# Substitutions in a minibinder against Chlamydia shikimate kinase

A tyrosine projects from a helix of Chlamydia shikimate kinase, beside a group of leucines that continues into the following loop. This surface is the target of a 63-residue helical minibinder.

Target sequence: MNIFLCGLPTVGKTLFGKAFAKYLSISFFDIDDLIVSNYSNKLYSSAREVFQAVGEKEFASLEVQALLALPPNHSIIALGGGTIMHQEAFDIIKNKGTLVYLSLPITDIYKRLLQRGLPARFEKAASVKEVLQQRINRMQCIADYHFPLNHVNLLDEHSLSSACESLNTLLNL

Starting binder: MSFKKFISLLKKFGLNDREIELGKRLFRELASANGESAEDFEINSEQAWRIFKKAAGFDNYDQ

The two are predicted to dock like this:
Amino acid sequence: MNIFLCGLPTVGKTLFGKAFAKYLSISFFDIDDLIVSNYSNKLYSSAREVFQAVGEKEFASLEVQALLALPPNHSIIALGGGTIMHQEAFDIIKNKGTLVYLSLPITDIYKRLLQRGLPARFEKAASVKEVLQQRINRMQCIADYHFPLNHVNLLDEHSLSSACESLNTLLNL
Amino acid sequence: MSFKKFISLLKKFGLNDREIELGKRLFRELASANGESAEDFEINSEQAWRIFKKAAGFDNYDQ
């Protein structure tokens, strides 16, 4: 069984996902990293750069290809911010494992976006608020499990370990 | 962050006209409290968040 993590930008999917994979002693993959490493012999250093170069349609195709290349089992996968918005990608995710929505209060997300900058997908959006709400609604509807991170300090090893234990219990692993 | 950049950011996030006007007022009040005009005043990210949160009404958004 694979465990897929989705969540809004800045929620900490990659940091938490790596900790959880280490907790379970299994592999970790980040879809954005797979896209970058597989695209153009690492000509680009980030998913932002790839997205800007190829656009949304081609980026969605790269996401599907990365998902299809995943191992058959026993991995933690951090999804990109828009991955679950594409039906083809969602169908693959549902066939390969369990989807967990990592959440924060929306005000925490806004604060982090104001401080860290907008992801590439949002640079051309007419309204950041509307895009975020659409993604929240989608993830709440489709995720098999919801797991809040608002009380987790991702920089504190004790907090991370406690959160991993809680998620392990929620998933009955 | 300048006044112009901050107001552009409020619009980008999708705040309505009333919320944007409140954000402008709060920025100007902060500039005045620091003895500066709004056009010469710059805010840091903490100040930007405080004004944004009040303008958008997010004090109770967690509900």
């Amino acid at each position: 069984m694979n465990i897929f993590l989705c969540g809004l930008p800045t929620v900490g999917k990659t940091l938490f996902g790596k900790a959880f994979a280490k907790y379970l002693s299994i592999s970790f993959f980040d879809i954005d990293d797979l896209i970058v490493s597989n695209y153009s012999n690492k000509l680009y250093s980030s998913a932002r750069e790839v997205f800007q170069a190829v656009g949304e349609k081609e980026f969605a195709s790269l996401e599907v290809q990365a998902l299809l290349a995943l191992p058959p089992n026993h991995s933690i996968i951090a999804l990109g911010g828009g991955t679950i918005m594409h039906q083809e990608a969602f169908d693959i995710i549902k066939n390969k494992g369990t989807l967990v929505y990592l959440s924060l209060p929306i005000t925490d997300i806004y604060k982090r976006l104001l401080q860290r900058g907008l992801p590439a997908r949002f640079e051309k959006a007419a309204s950041v608020k509307e895009v975020l709400q659409q993604r929240i609604n989608r993830m709440q509807c489709i995720a098999d499990y919801h797991f809040p991170l608002n009380h987790v300090n991702l920089l504190d090893e004790h907090s991370l370990s406690s959160a991993c234990e809680s998620l392990n219990t929620l998933l009955n692993l | 962050m300048s006044f112009k950049k901050f107001i552009s950011l409020l619009k980008k996030f999708g705040l309505n006209d009333r919320e944007i006007e409140l954000g402008k007022r709060l920025f100007r009040e902060l500039a005045s409290a620091n003895g500066e005009s709004a056009e010469d005043f710059e805010i840091n990210s903490e100040q930007a968040w405080r004004i944004f949160k009040k303008a958008a009404g997010f004090d109770n958004y967690d509900q």

All structures here are computer models, and all effects on binding are predicted from them rather than measured.

In the starting complex, the binder's first helix presents L9, K12 and F13, its third W49 and F52, and its fourth F58 and Y61. Most of these gather around the target's tyrosine, Y110, and its neighbour L114. Each design modifies the running best, initially the starting binder, and is compared with it. Residues numbered above 100 belong to the target.

## Design 1: W49L and F58A

W49L and F58A, applied to this binder, yield a much looser predicted binder. W49 originally lies against target T107, Y110, K111 and L114, and F58 against T107 and Y110. The variant cannot be placed reliably. Smaller side chains probably leave the target helix poorly covered, though the two effects cannot be separated. Neither substitution is kept.

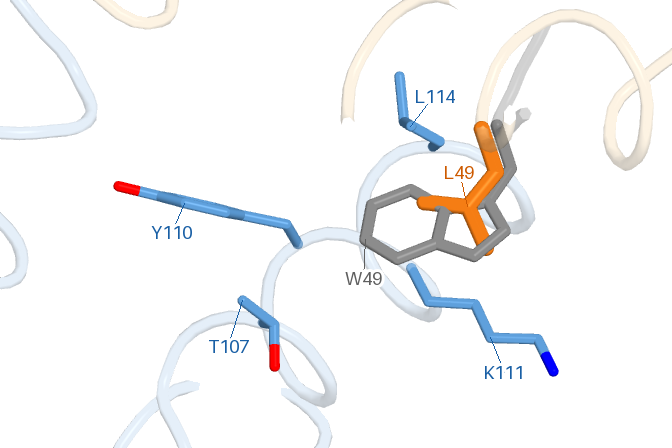
W49L beside target T107, Y110, K111 and L114, with the old side chain gray, the new one orange and target residues blue. Throughout, dashed lines are the polar contacts of just the one model drawn; some don't hold up in repeat predictions, and the text doesn't count them.

## Design 2: S8A and L9F

The binder is altered by S8A and L9F, and its predicted grip is thereby tightened. Position 8 makes no lasting contact before or after. Whereas L9 reaches only target L114, F9 spans L113, L114 and L118. Binder F13 gives up those leucines but gains hydrogen bonds from its backbone to target S127 and V128, while binder M1 meets L114. The broader ring plausibly suits the nonpolar patch, although alanine may also stabilize the first helix. This becomes the running best.

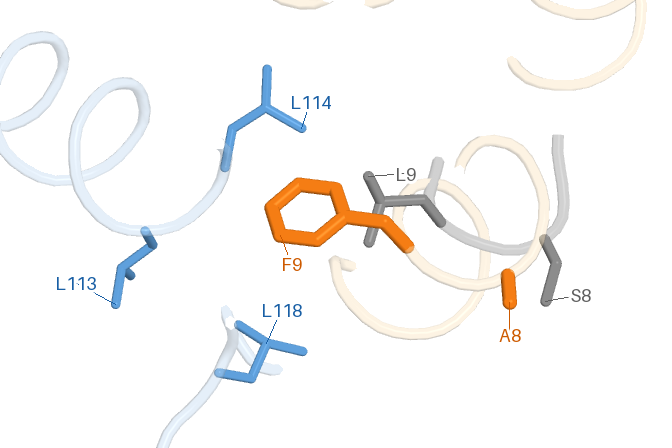
L9F and S8A, with target L113, L114 and L118.

## Design 3: F13Y and W49D

Should the binder carry F13Y and W49D, its affinity is predicted to fall sharply. F13 touches target Y110, V128 and K129, and W49 covers the target helix, but the variant has no dependable binding arrangement. A charged aspartate on a largely nonpolar surface is a likely cause, and the added tyrosine hydroxyl may contribute. Both are discarded.

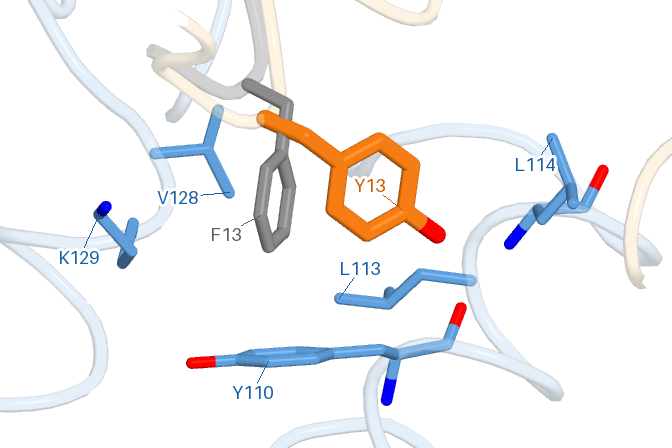
F13Y laid onto the earlier design's pose, with target Y110, L113, L114, V128 and K129.

## Design 4: F13P and A48T

F13P and A48T yield a far looser binder in the model. Beforehand, the F13 backbone hydrogen-bonds to target S127, V128 and K129, and A48, in the third helix, touches L114. Afterwards the interface is uncertain. Proline lacks an amide hydrogen and may distort the first helix, while branched threonine may crowd L114. The running best stands.

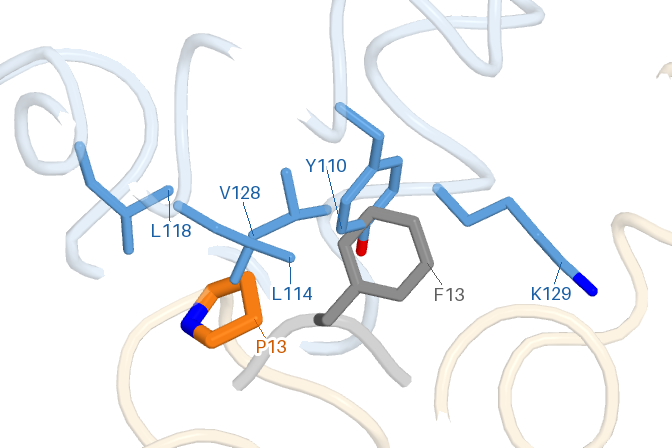
F13P, with target Y110, L114, L118, V128 and K129.

## Design 5: F6M and K12S

The first helix is altered by F6M and K12S, and the computed grip is greatly loosened. F6 only grazes target L114, but K12 rests against L118 and E123 and hydrogen-bonds to the backbone of F122, E123, A125 and V128. No convincing complex emerges for the variant. Serine is probably too short to span this loop, though F6M may share the blame. Neither is retained.

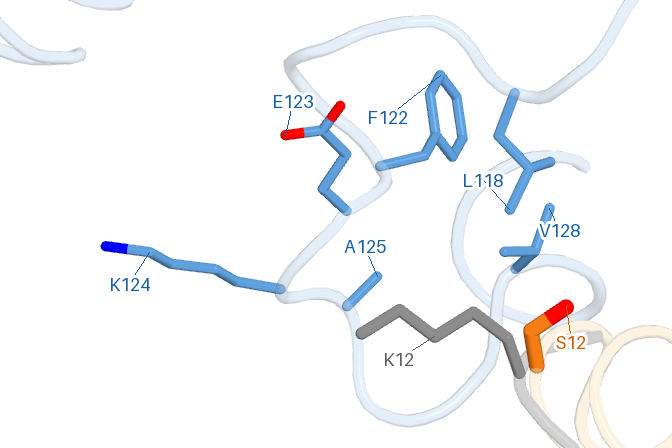
K12S, with target L118, F122, E123, K124, A125 and V128.

## Design 6: K12V and Y61L

Should the binder carry K12V and Y61L, its predicted affinity will fall steeply. V12 retains target L118 and the backbone bond to V128, but loses lysine's interactions with F122, E123 and A125. L61 touches target T107, as Y61 does. The lost contacts thus point to position 12, without isolating it. The running best is unchanged.

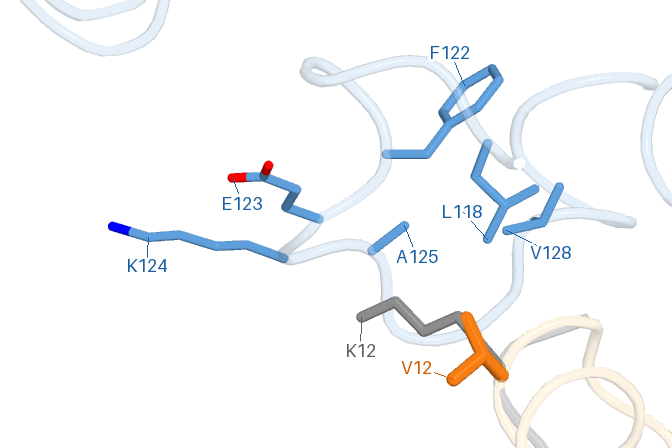
K12V, with target L118, F122, E123, K124, A125 and V128.

## Design 7: W49D and Y61H

W49D and Y61H yield a binder expected to hold far more loosely. W49's broad contact with the target helix and Y61's contact with T107 give way to an unresolved interface. W49D now fares badly with different companions, suggesting that a small carboxylate cannot replace the flat indole ring. Both substitutions are dropped.

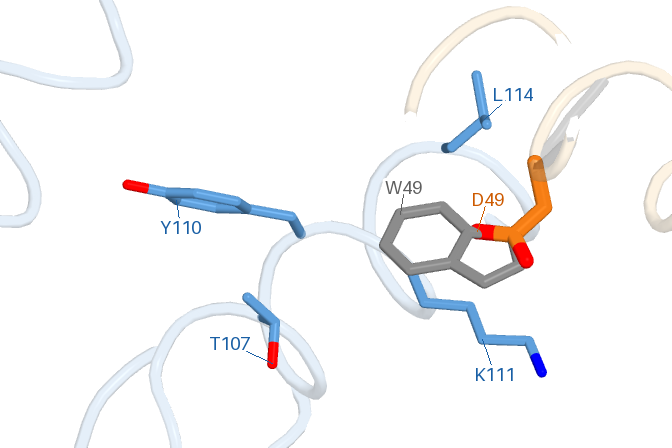
W49D laid onto the earlier design's pose, with target T107, Y110, K111 and L114.

## Design 8: K12W and L30V

The binder is altered by K12W and L30V, which tightens its modelled grip. W12 gives up lysine's hydrogen bonds and lies against target L118, P119, F122 and V128. Binder F9 shifts from L118 to G117, and F13 loses its bond to S127. Position 30, in the second helix, has no stable target contact in either form.

A reasonable inference is that tryptophan buries enough nonpolar surface to repay the lost bonds, as serine and valine cannot, although L30V may help indirectly. Both are carried forward.

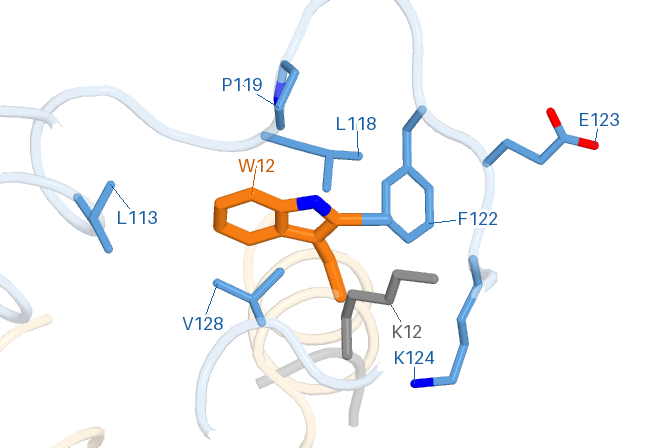
K12W, with target L113, L118, P119, F122, E123, K124 and V128.

## Design 9: F58L and Y61Q

Should the binder carry F58L and Y61Q, its affinity is expected to rise. L58 keeps the contact with target Y110 but releases T107, and Q61 also leaves T107. These losses do not explain the improvement. The pair enters the running best.

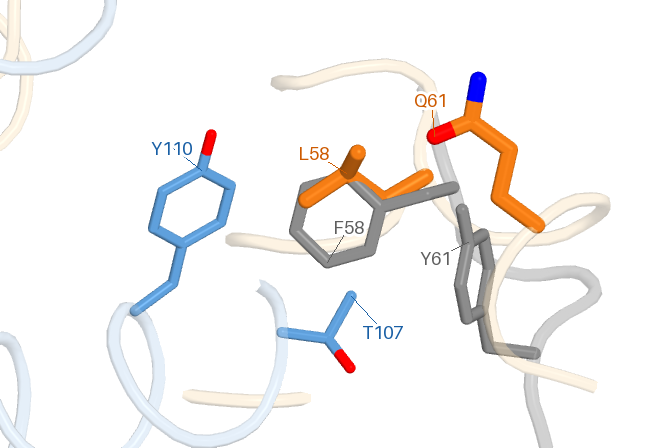
F58L and Y61Q, with target T107 and Y110.

## Design 10: S2T and F52M

S2T and F52M yield a much weaker predicted binder. S2, in a loop, has no persistent target contact, whereas F52 bridges target Y110 and L114. The variant's position is uncertain, perhaps because flexible methionine supports that pair less well than a rigid ring does. Neither substitution is adopted.

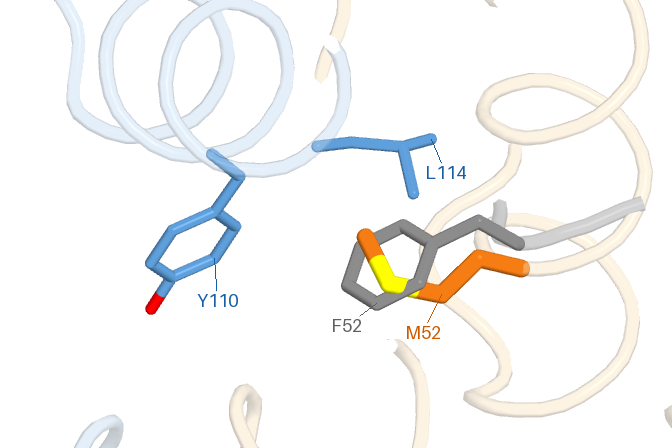
F52M laid onto the earlier design's pose, with target Y110 and L114.

## Design 11: S2T and D40T

The binder is altered by S2T and D40T, and its predicted grip stays about as it was. Neither loop position engages the target steadily, before or after. The apparent tolerance of S2T implicates F52M in the preceding result. The running best keeps S2 and D40.

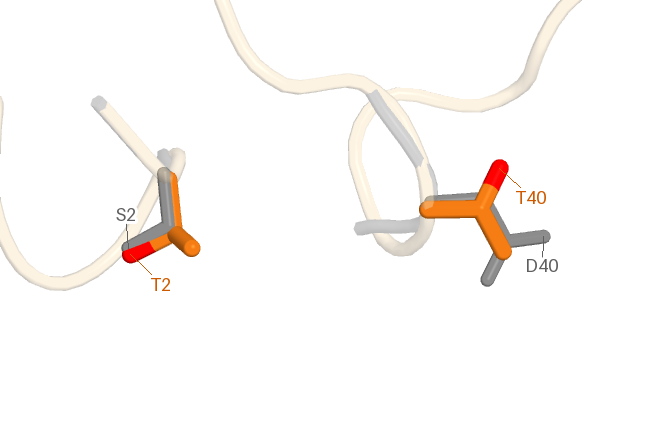
S2T and D40T, with no target residue close enough to be drawn.

## Design 12: R50E and F52M

Should the binder carry R50E and F52M, its computed affinity will drop sharply. R50 has no regular target partner, while F52 meets Y110 and L114. The variant finds no reliable placement. Loss of the ring is again the likelier cause, though the charge reversal could disturb the third helix. Both are set aside.

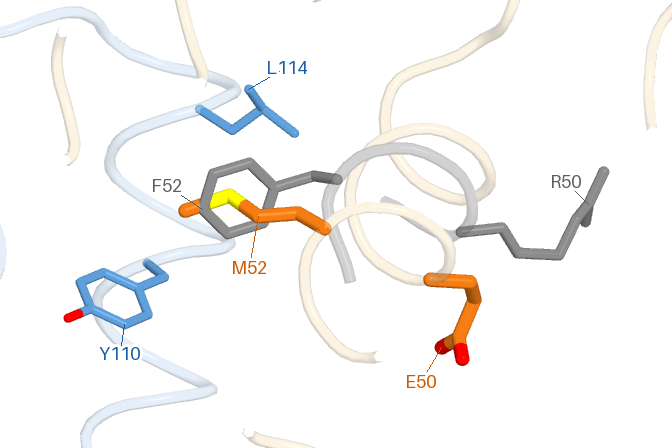
F52M and R50E, with target Y110 and L114.

## Design 13: F52M and A56M

F52M and A56M yield a far looser modelled binder. M52 keeps target L114 but loses Y110. M56 reaches Y110 and K129, where alanine makes no lasting contact, and binder F13 gains V128. These additions apparently cannot replace a ring against Y110, although M56 may carry its own cost. The running best stands.

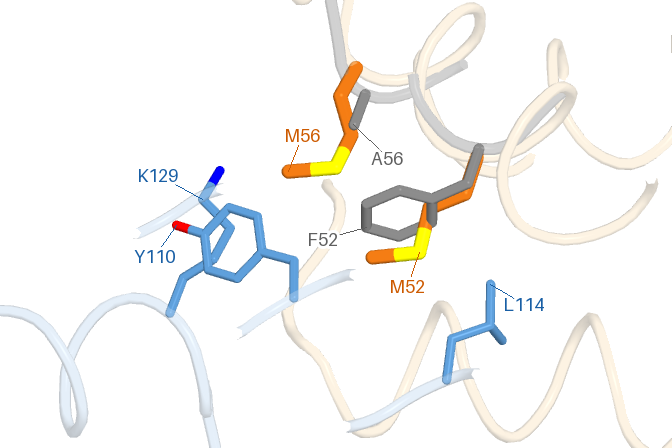
F52M and A56M, with target Y110, L114 and K129.

## Design 14: F9M and D62A

The binder is altered by F9M and D62A, and its expected grip is greatly weakened. F9 covers target L113, L114 and G117, while D62, in the fourth helix, has no consistent target contact. The new interface is poorly defined, possibly because methionine lacks the ring's flat face. Neither is kept.

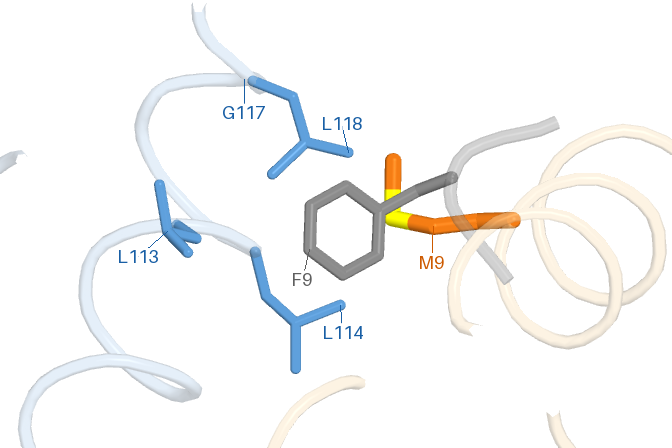
F9M, with target L113, L114, G117 and L118.

## Design 15: A8L and W49K

Should the binder carry A8L and W49K, its predicted affinity will fall a long way. In the running best, A8 now touches target L118, and W49 still covers the target helix. The variant cannot be positioned with confidence. Lysine, like leucine and aspartate, probably fails to reproduce the indole's surface, and L8 may add crowding. Both are discarded.

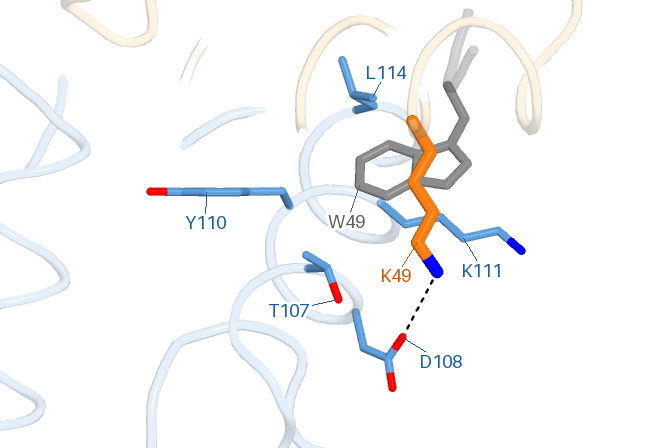
W49K, with target T107, D108, Y110, K111 and L114.

## Design 16: F9M and G23A

F9M and G23A yield a binder predicted to be much looser. G23, in the second helix, has no settled target contact, and no trustworthy arrangement replaces that of F9 against L113, L114 and G117. A repeated loss with a different companion strengthens the case for a ring at position 9. Neither is carried forward.

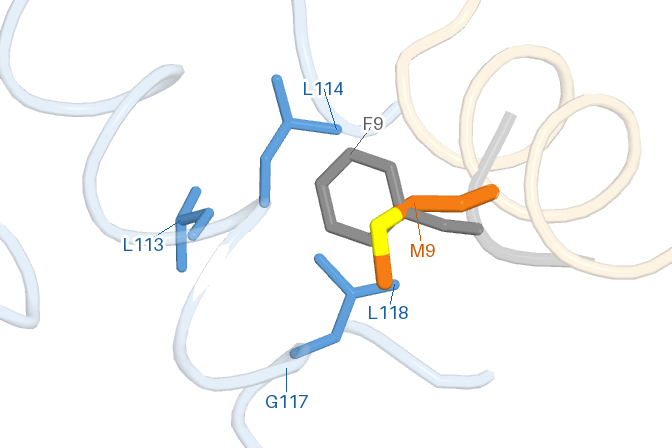
F9M, with target L113, L114, G117 and L118.

## S8A, L9F, K12W, L30V, F58L and Y61Q together

The overall best is design 9, which has a confidently modelled interface and is predicted to bind far better than the starting binder.

Final sequence: MSFKKFIAFLKWFGLNDREIELGKRLFREVASANGESAEDFEINSEQAWRIFKKAAGLDNQDQ

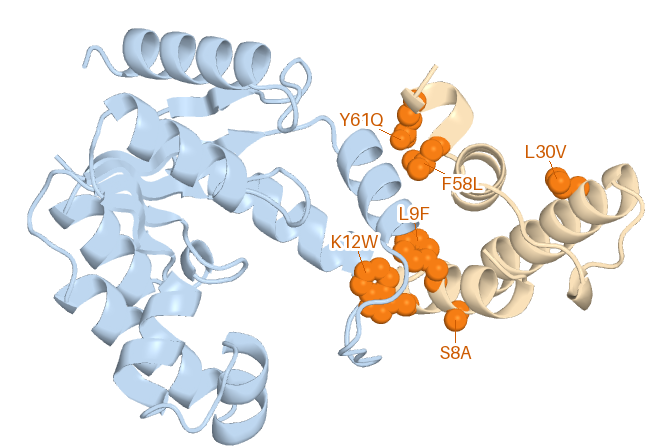
The whole final complex, with the target pale blue, the binder pale orange and side chains that differ from the start as orange spheres.

The predictions favor broad aromatic side chains across the target's helix and adjoining loop. Binder W49 and F52 cover target Y110 and L114, F9 covers L113, L114 and G117, and W12 meets L118, P119, F122 and V128. Binder F13 adds a ring against Y110 and backbone hydrogen bonds to V128 and K129. At the edge, alanine serves at binder positions 8 and 48, leucine suffices at 58, and 61 can be polar.

Because substitutions come in pairs, lessons about single positions remain inferences. With that caution, the predictions favor avoiding methionine at 9 or 52, short side chains at 12, proline at 13, and smaller or charged replacements for W49.